A nanobody against a bacterial DUF5615 domain-containing protein

The surface our binder covers is made of a strand bearing leucines, a loop containing prolines, and a helix rich in glutamate. It belongs to a bacterial DUF5615 domain-containing protein. Every structure and binding outcome here comes from computation, and nothing has been measured.

Here is the target: MKFLVDENVRKEVIEFLESSGYEVLLVPPGAEDEEIAQIAKETKSIILTHDQHFANILAYPPQEFSGIIRIKIHPPKAEDITAALHNLLNKLSYEEINKRLIVLEKDGFRIR

And here is the starting nanobody: EVQLVESGGGLVQAGGSLRLSCVASGIIISGRQMAWYRQPPGNERDWVATIKNEAIAYADSVKGRFTVSRDNAKNTLYLQMNSLEPEDTATYYCWDARDDIWGQGTLVTVSS

Folding the sequences together gives this model.
Amino acid sequence: MKFLVDENVRKEVIEFLESSGYEVLLVPPGAEDEEIAQIAKETKSIILTHDQHFANILAYPPQEFSGIIRIKIHPPKAEDITAALHNLLNKLSYEEINKRLIVLEKDGFRIR
Amino acid sequence: EVQLVESGGGLVQAGGSLRLSCVASGIIISGRQMAWYRQPPGNERDWVATIKNEAIAYADSVKGRFTVSRDNAKNTLYLQMNSLEPEDTATYYCWDARDDIWGQGTLVTVSS
């Protein structure tokens, strides 16, 4: 399972994913949303982002992706995001994440 | 001291090919996320390609014409550029994502 993370995702969250055995790719500096989408499709990576643009199912149909996890945690503390990701990844398989939009919240997640 | 040094640029006619090299020292590139960028004259730096292990992605403008690869024994990243067009004219940079290190660049000029 691979993740593509934007520059706004905290380093501690990236370290958690890597220490959990997942491969993490960083969004290239200056990449546009359409380039990010292309990288995610070509590398078969799950998009992990704070950006609500990727939660727009008309612009980014989840069926075209290996999964989109939109972080909706405020304030965006690394420990809260890490805990929520840990819970999500314990409960969902890759097959349940694939082609889905998931909204990550402090106390759980919603599959859309 | 970490350095990335690009080479292989030059003047080439449209339809031609070039192979760029990026030799790394002070780091081992195996397992690292590396990328190629280019800066057309008078413009901002654009993403070209990303590689990490088996994960590879290309910008739409170069997909099918450019191939990124690496030789871990030589600690070298490559960009094979085929079917070159005048709009490929740029200074090409390699980038190491982990330490945010850039090479000095190599100029590619594609004439009509």

We number sequentially along each chain, without an antibody numbering scheme. At the start, the binder's Gln33, Lys52 and Asn53 meet the target's strand from Glu23 to Leu26. The binder's Trp95 rests on loop residue Pro29, while its Trp47, Ala57 and Lys63 lie along the target's helix. Each variant changes the binder and is compared with the parent sequence, the best design so far.

After Asp100Asn, in CDR3, the binder is predicted to hold on much more tightly than the starting design does. The aspartate has no steady contact, whereas the asparagine packs against the target's Pro29. A neutral amide is plausibly easier to place beside a proline ring than a charge is. The pose also shifts: the binder's Tyr37 now packs against and hydrogen-bonds to the target's Glu35, and its Trp47 trades Pro28 for Gln38, so the gain may be spread across the interface. This variant becomes the parent sequence.

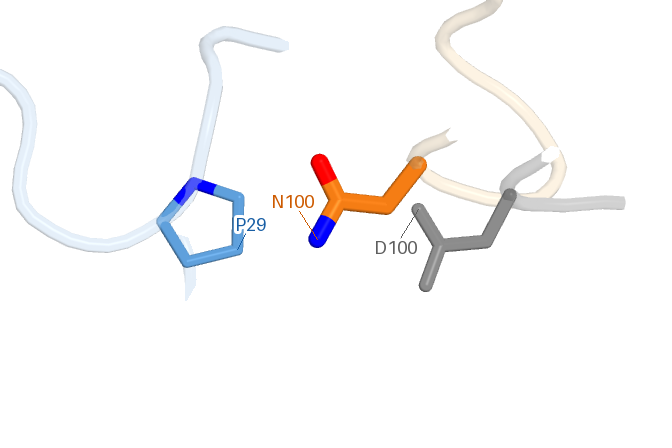
Asp100Asn beside the target's Pro29, with the old side chain gray, the new one orange and target residues blue. The close-ups each come from a single predicted structure, whose polar contacts are dashed; the text counts only contacts that most of the models share.

For Ser30Ile, in CDR1, the computed call is worse. Neither the small polar serine nor the hydrophobic isoleucine touches the target steadily. Elsewhere, the binder's Trp95 loses the target's Leu26, but nothing at position 30 itself explains the result.

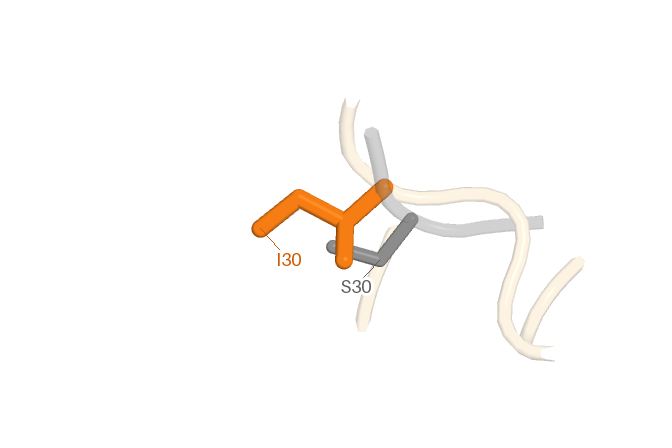
Ser30Ile, with no target residue close enough to be drawn.

Under Glu54Asp, in CDR2, predicted binding is much worse. The glutamate has no steady partner, while the shorter aspartate puts its negative charge near the target's Glu23. Repulsion is a likely cause, and the binder also loses its contacts from Tyr37 to Glu35 and from Trp95 to Leu26.

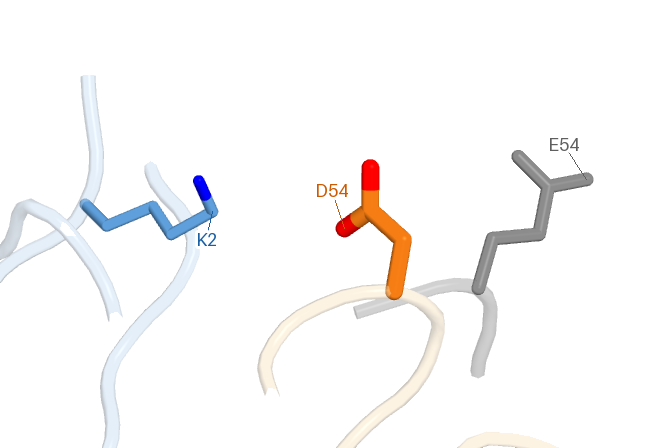
Glu54Asp, shown with the target's Lys2.

The thing to know about Arg98Leu, in CDR3, is that it greatly weakens the modelled interaction. Neither side chain has a steady target contact, yet the binder's Trp95 comes off the target's Leu26 and its Trp102 comes off Pro28. The effect looks indirect, perhaps because a hydrophobic residue here alters how the loop sits.

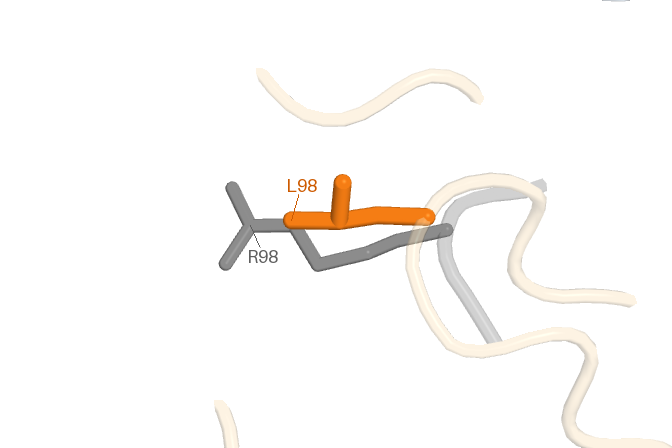
Arg98Leu, with no target residue near enough to appear.

Against the parent sequence, the Tyr58Asp variant loses heavily on predicted affinity. This CDR2 tyrosine only grazes the target's Glu42. The aspartate gains backbone hydrogen bonds to the target's Gln38 and Glu42, but it brings a like charge close to Glu42, and the binder's Tyr37 and Trp47 let go of Glu35 and Gln38 respectively.

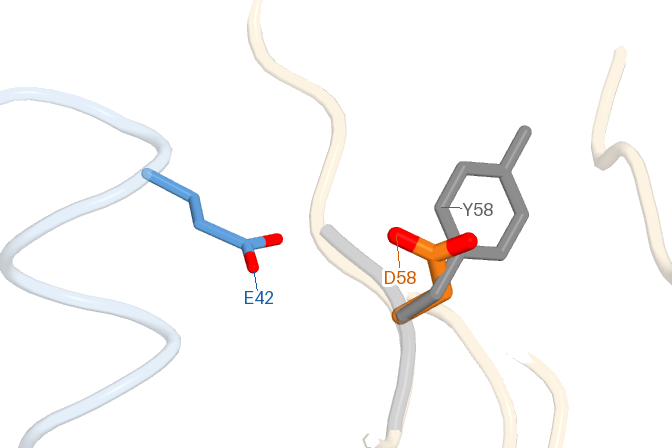
Tyr58Asp near the target's Glu42, with the old binder laid onto the new pose.

After Gln33Phe, in CDR1, the binder is expected to hold on far more loosely than the parent sequence. The glutamine packs on the target's Leu25 and hydrogen-bonds to the backbone of Leu26. Phenylalanine has no polar group to make that bond, and the variant cannot be placed on the target with confidence.

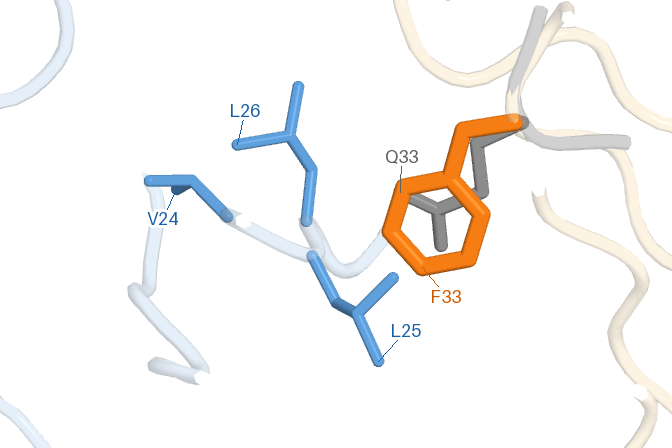
Gln33Phe beside the target's Val24, Leu25 and Leu26, with the variant laid onto the earlier design's pose.

Ala97Gly, in CDR3, gets a computed call of worse. The alanine's methyl group packs on the target's Leu26, which glycine hardly reaches. The pose shifts too, with the binder's Tyr37 leaving Glu35 for the backbone of the target's Pro29. Lost packing and a more flexible loop could both contribute.

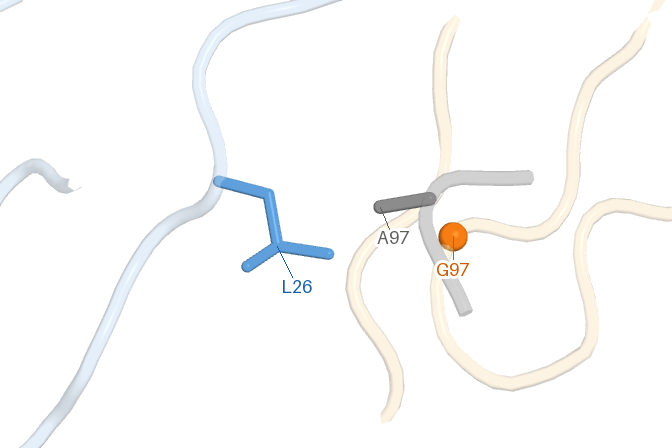
Ala97Gly next to the target's Leu26.

Under Trp95Ile, also in CDR3, modelled binding is far worse. In the parent sequence, the broad tryptophan ring covers the target's Leu26, Val27 and Pro28. Isoleucine keeps none of these steadily, and the binder's Tyr37 again leaves Glu35. A compact, branched side chain seems unable to span this patch.

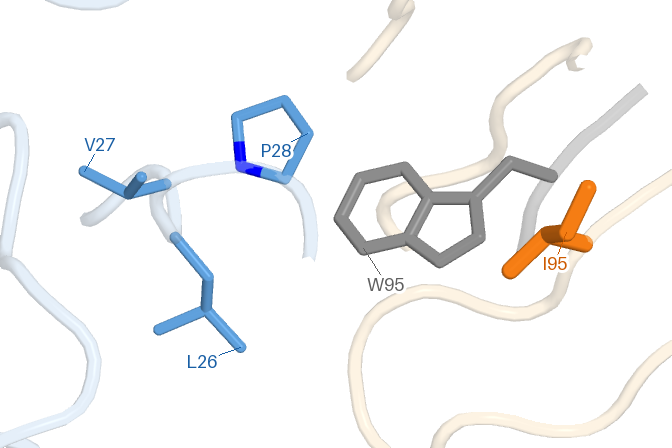
Trp95Ile with the target's Leu26, Val27 and Pro28.

What we see with Trp95Leu is that it sharply weakens the predicted interaction. The pose shifts, and the leucine lands on the target's Pro29 in place of Leu26, Val27 and Pro28. Taken with isoleucine, this suggests that being hydrophobic is not enough, and that the size and flat face of the ring matter.

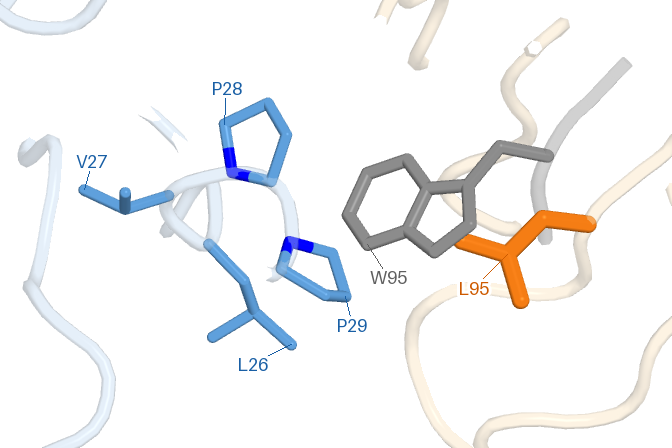
Trp95Leu with the target's Leu26, Val27, Pro28 and Pro29.

Against the parent sequence, the Tyr58Thr variant falls far behind on computed affinity. Like aspartate, threonine replaces a light touch on the target's Glu42 with backbone hydrogen bonds to Gln38 and Glu42, and the same contacts from the binder's Tyr37 and Trp47 disappear. But threonine is neutral, so repulsion cannot be the whole story at this position.

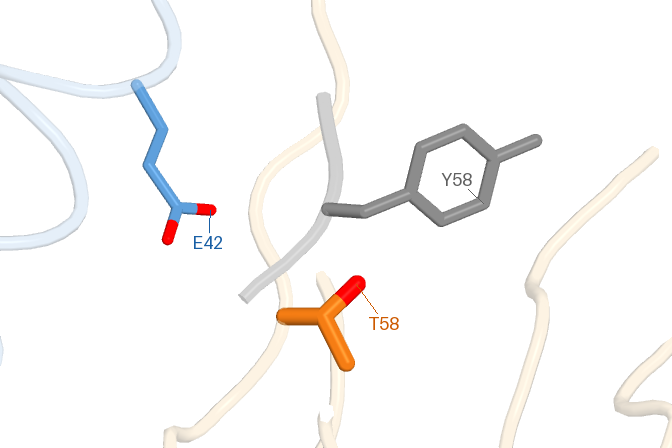
Tyr58Thr near the target's Glu42.

After Asn100Trp, the binder is predicted to hold on more loosely than the parent sequence. Both side chains pack on the target's Pro29, but with tryptophan the pose shifts, and the binder's Tyr37 and Trp47 lose Glu35 and Gln38. The larger ring may reach the proline only at the expense of the fit along the helix.

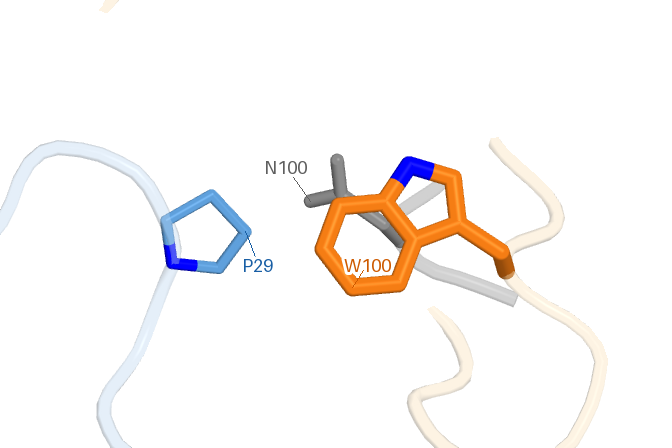
Asn100Trp beside the target's Pro29.

For Tyr58Asn, the predicted verdict is much worse. Once again backbone hydrogen bonds form to the target's Gln38 and Glu42, and this time the binder's Trp95 loses Leu26. All these smaller replacements gain the same bonds and fare poorly. The tyrosine may support the binder's own shape, though its slight target contact leaves the reason open.

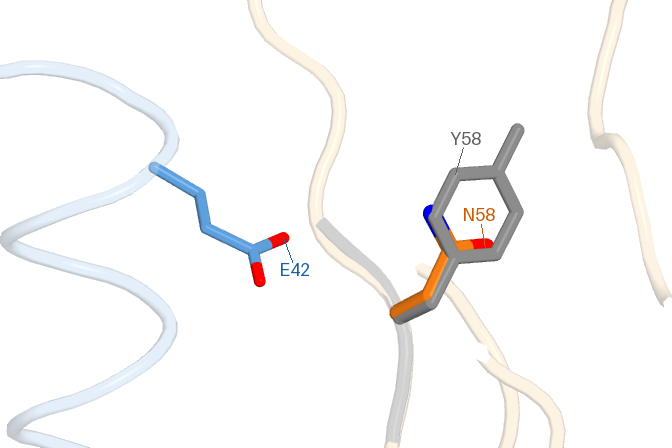
Tyr58Asn near the target's Glu42, with the old binder laid onto the new pose.

Under Gln33Leu, expected binding is much worse. Leucine is close to glutamine in size and might seem a natural neighbor for the target's Leu25, but no reliable pose emerges. Like phenylalanine, it cannot hydrogen-bond to the backbone of Leu26, which points to the glutamine's amide as the important feature.

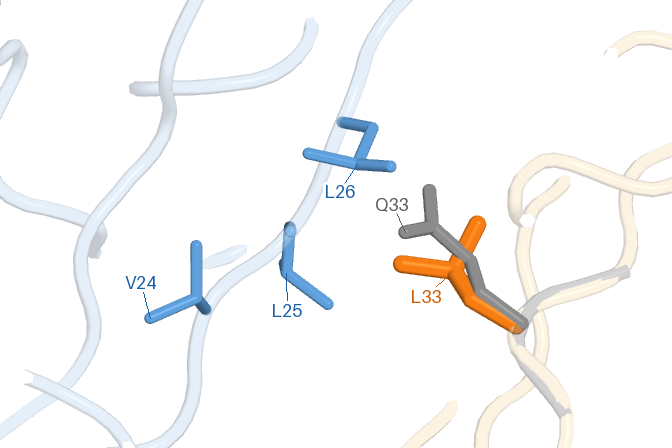
Gln33Leu beside the target's Val24, Leu25 and Leu26, with the variant laid onto the earlier design's pose.

The thing to know about Lys52Phe, in CDR2, is that it strengthens the modelled interaction. The lysine forms a salt bridge with the target's Glu18, hydrogen-bonds to the backbone of Val24, and packs on Glu23 and Leu25. Phenylalanine gives up the polar bonds and keeps the packing. A rigid ring probably covers Leu25 well enough to outweigh bonds that must compete with water. This change joins Asp100Asn in the parent sequence.

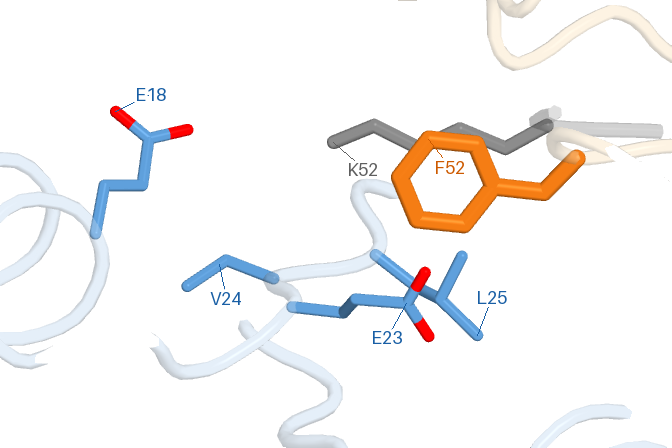
Lys52Phe with the target's Glu18, Glu23, Val24 and Leu25.

Against that new parent sequence, the Asn100Thr variant loses by a wide margin on predicted affinity. Threonine does not keep the asparagine's contact with the target's Pro29, the pose shifts, and the binder's Tyr37 parts from Glu35. Removing the original charge is evidently not sufficient here, and the asparagine's shape seems to count as well.

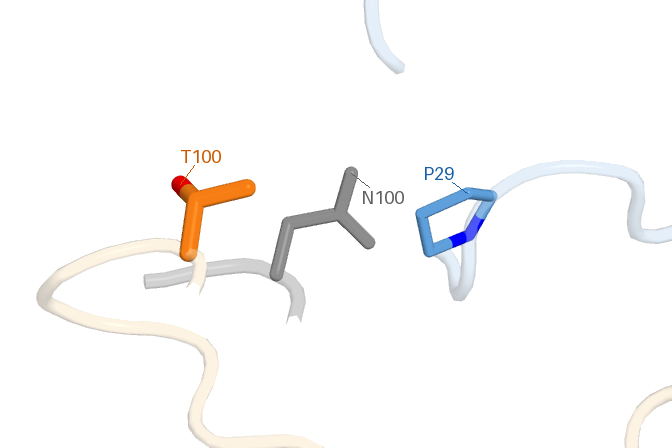
Asn100Thr beside the target's Pro29.

After Ala55Ile, in CDR2, the binder is computed to hold on more tightly than the parent sequence. The alanine makes no steady contact in that design, whereas isoleucine reaches the target's Lys2, Leu25 and Thr43. It appears to fill a space between the strands and the helix, although the binder's Arg45 loses its contact with Pro28. This change is carried forward too.

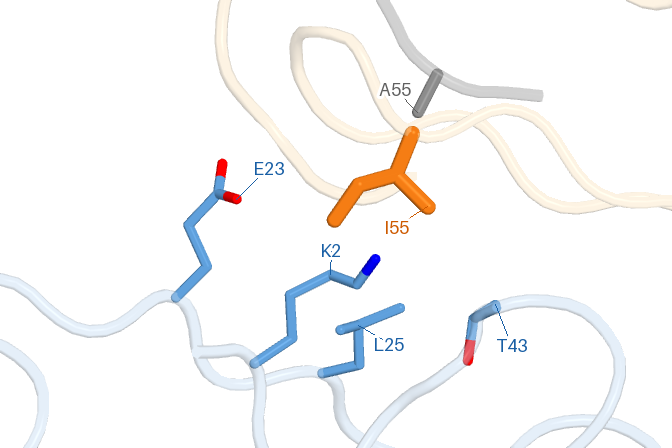
Ala55Ile with the target's Lys2, Glu23, Leu25 and Thr43.

For Arg98Glu, the computed call is no real difference. Neither residue contacts the target steadily, and the added touch between the binder's Ile55 and the target's Glu23 brings no clear benefit. Since glutamate is tolerated and leucine, in an earlier parent sequence, is not, polarity may matter more here than the sign of the charge. The arginine stays.

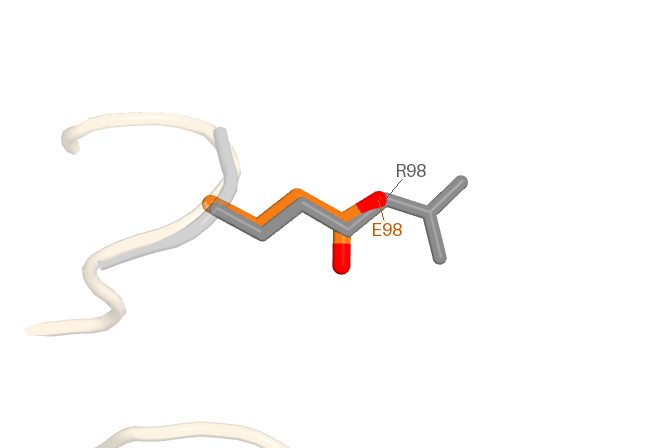
Arg98Glu, with no target residue close enough to be shown.

The best design overall is therefore Lys52Phe/Ala55Ile/Asp100Asn. It is predicted to bind far better than the starting nanobody, with a confidently modelled interface.

Here is its sequence: EVQLVESGGGLVQAGGSLRLSCVASGIIISGRQMAWYRQPPGNERDWVATIFNEIIAYADSVKGRFTVSRDNAKNTLYLQMNSLEPEDTATYYCWDARDNIWGQGTLVTVSS

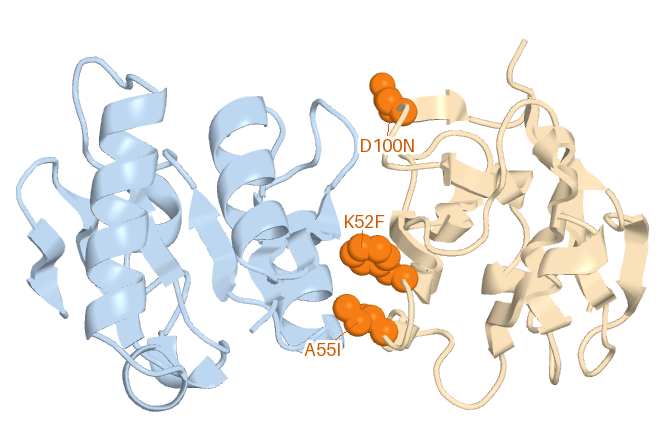
The whole final complex, with the target pale blue, the binder pale orange and the side chains that differ from the start as orange spheres.

So what does this target want from a binder? Around its Leu25, the predictions favor hydrophobic packing from an aromatic ring at binder position 52 and an isoleucine at 55, together with a glutamine at 33 to hydrogen-bond to the backbone of Leu26. From the target's Leu26 to Pro29, they favor a broad tryptophan at 95, an alanine's methyl at 97 and an asparagine at 100. Along the target's helix, the best design places Tyr37 on Glu35, lays Trp47 across the surface and pairs Lys63 with Glu42, though these positions are not themselves varied.

The predictions argue against hydrophobic replacements at binder position 33, smaller side chains at 58, 95 or 97, and an aspartate at 54 near the target's Glu23. They also disfavor isoleucine at 30 and leucine at 98, even though neither touches the target steadily. A new hydrogen bond is no guarantee of better predicted binding, so each change has to be judged by what happens across the whole interface.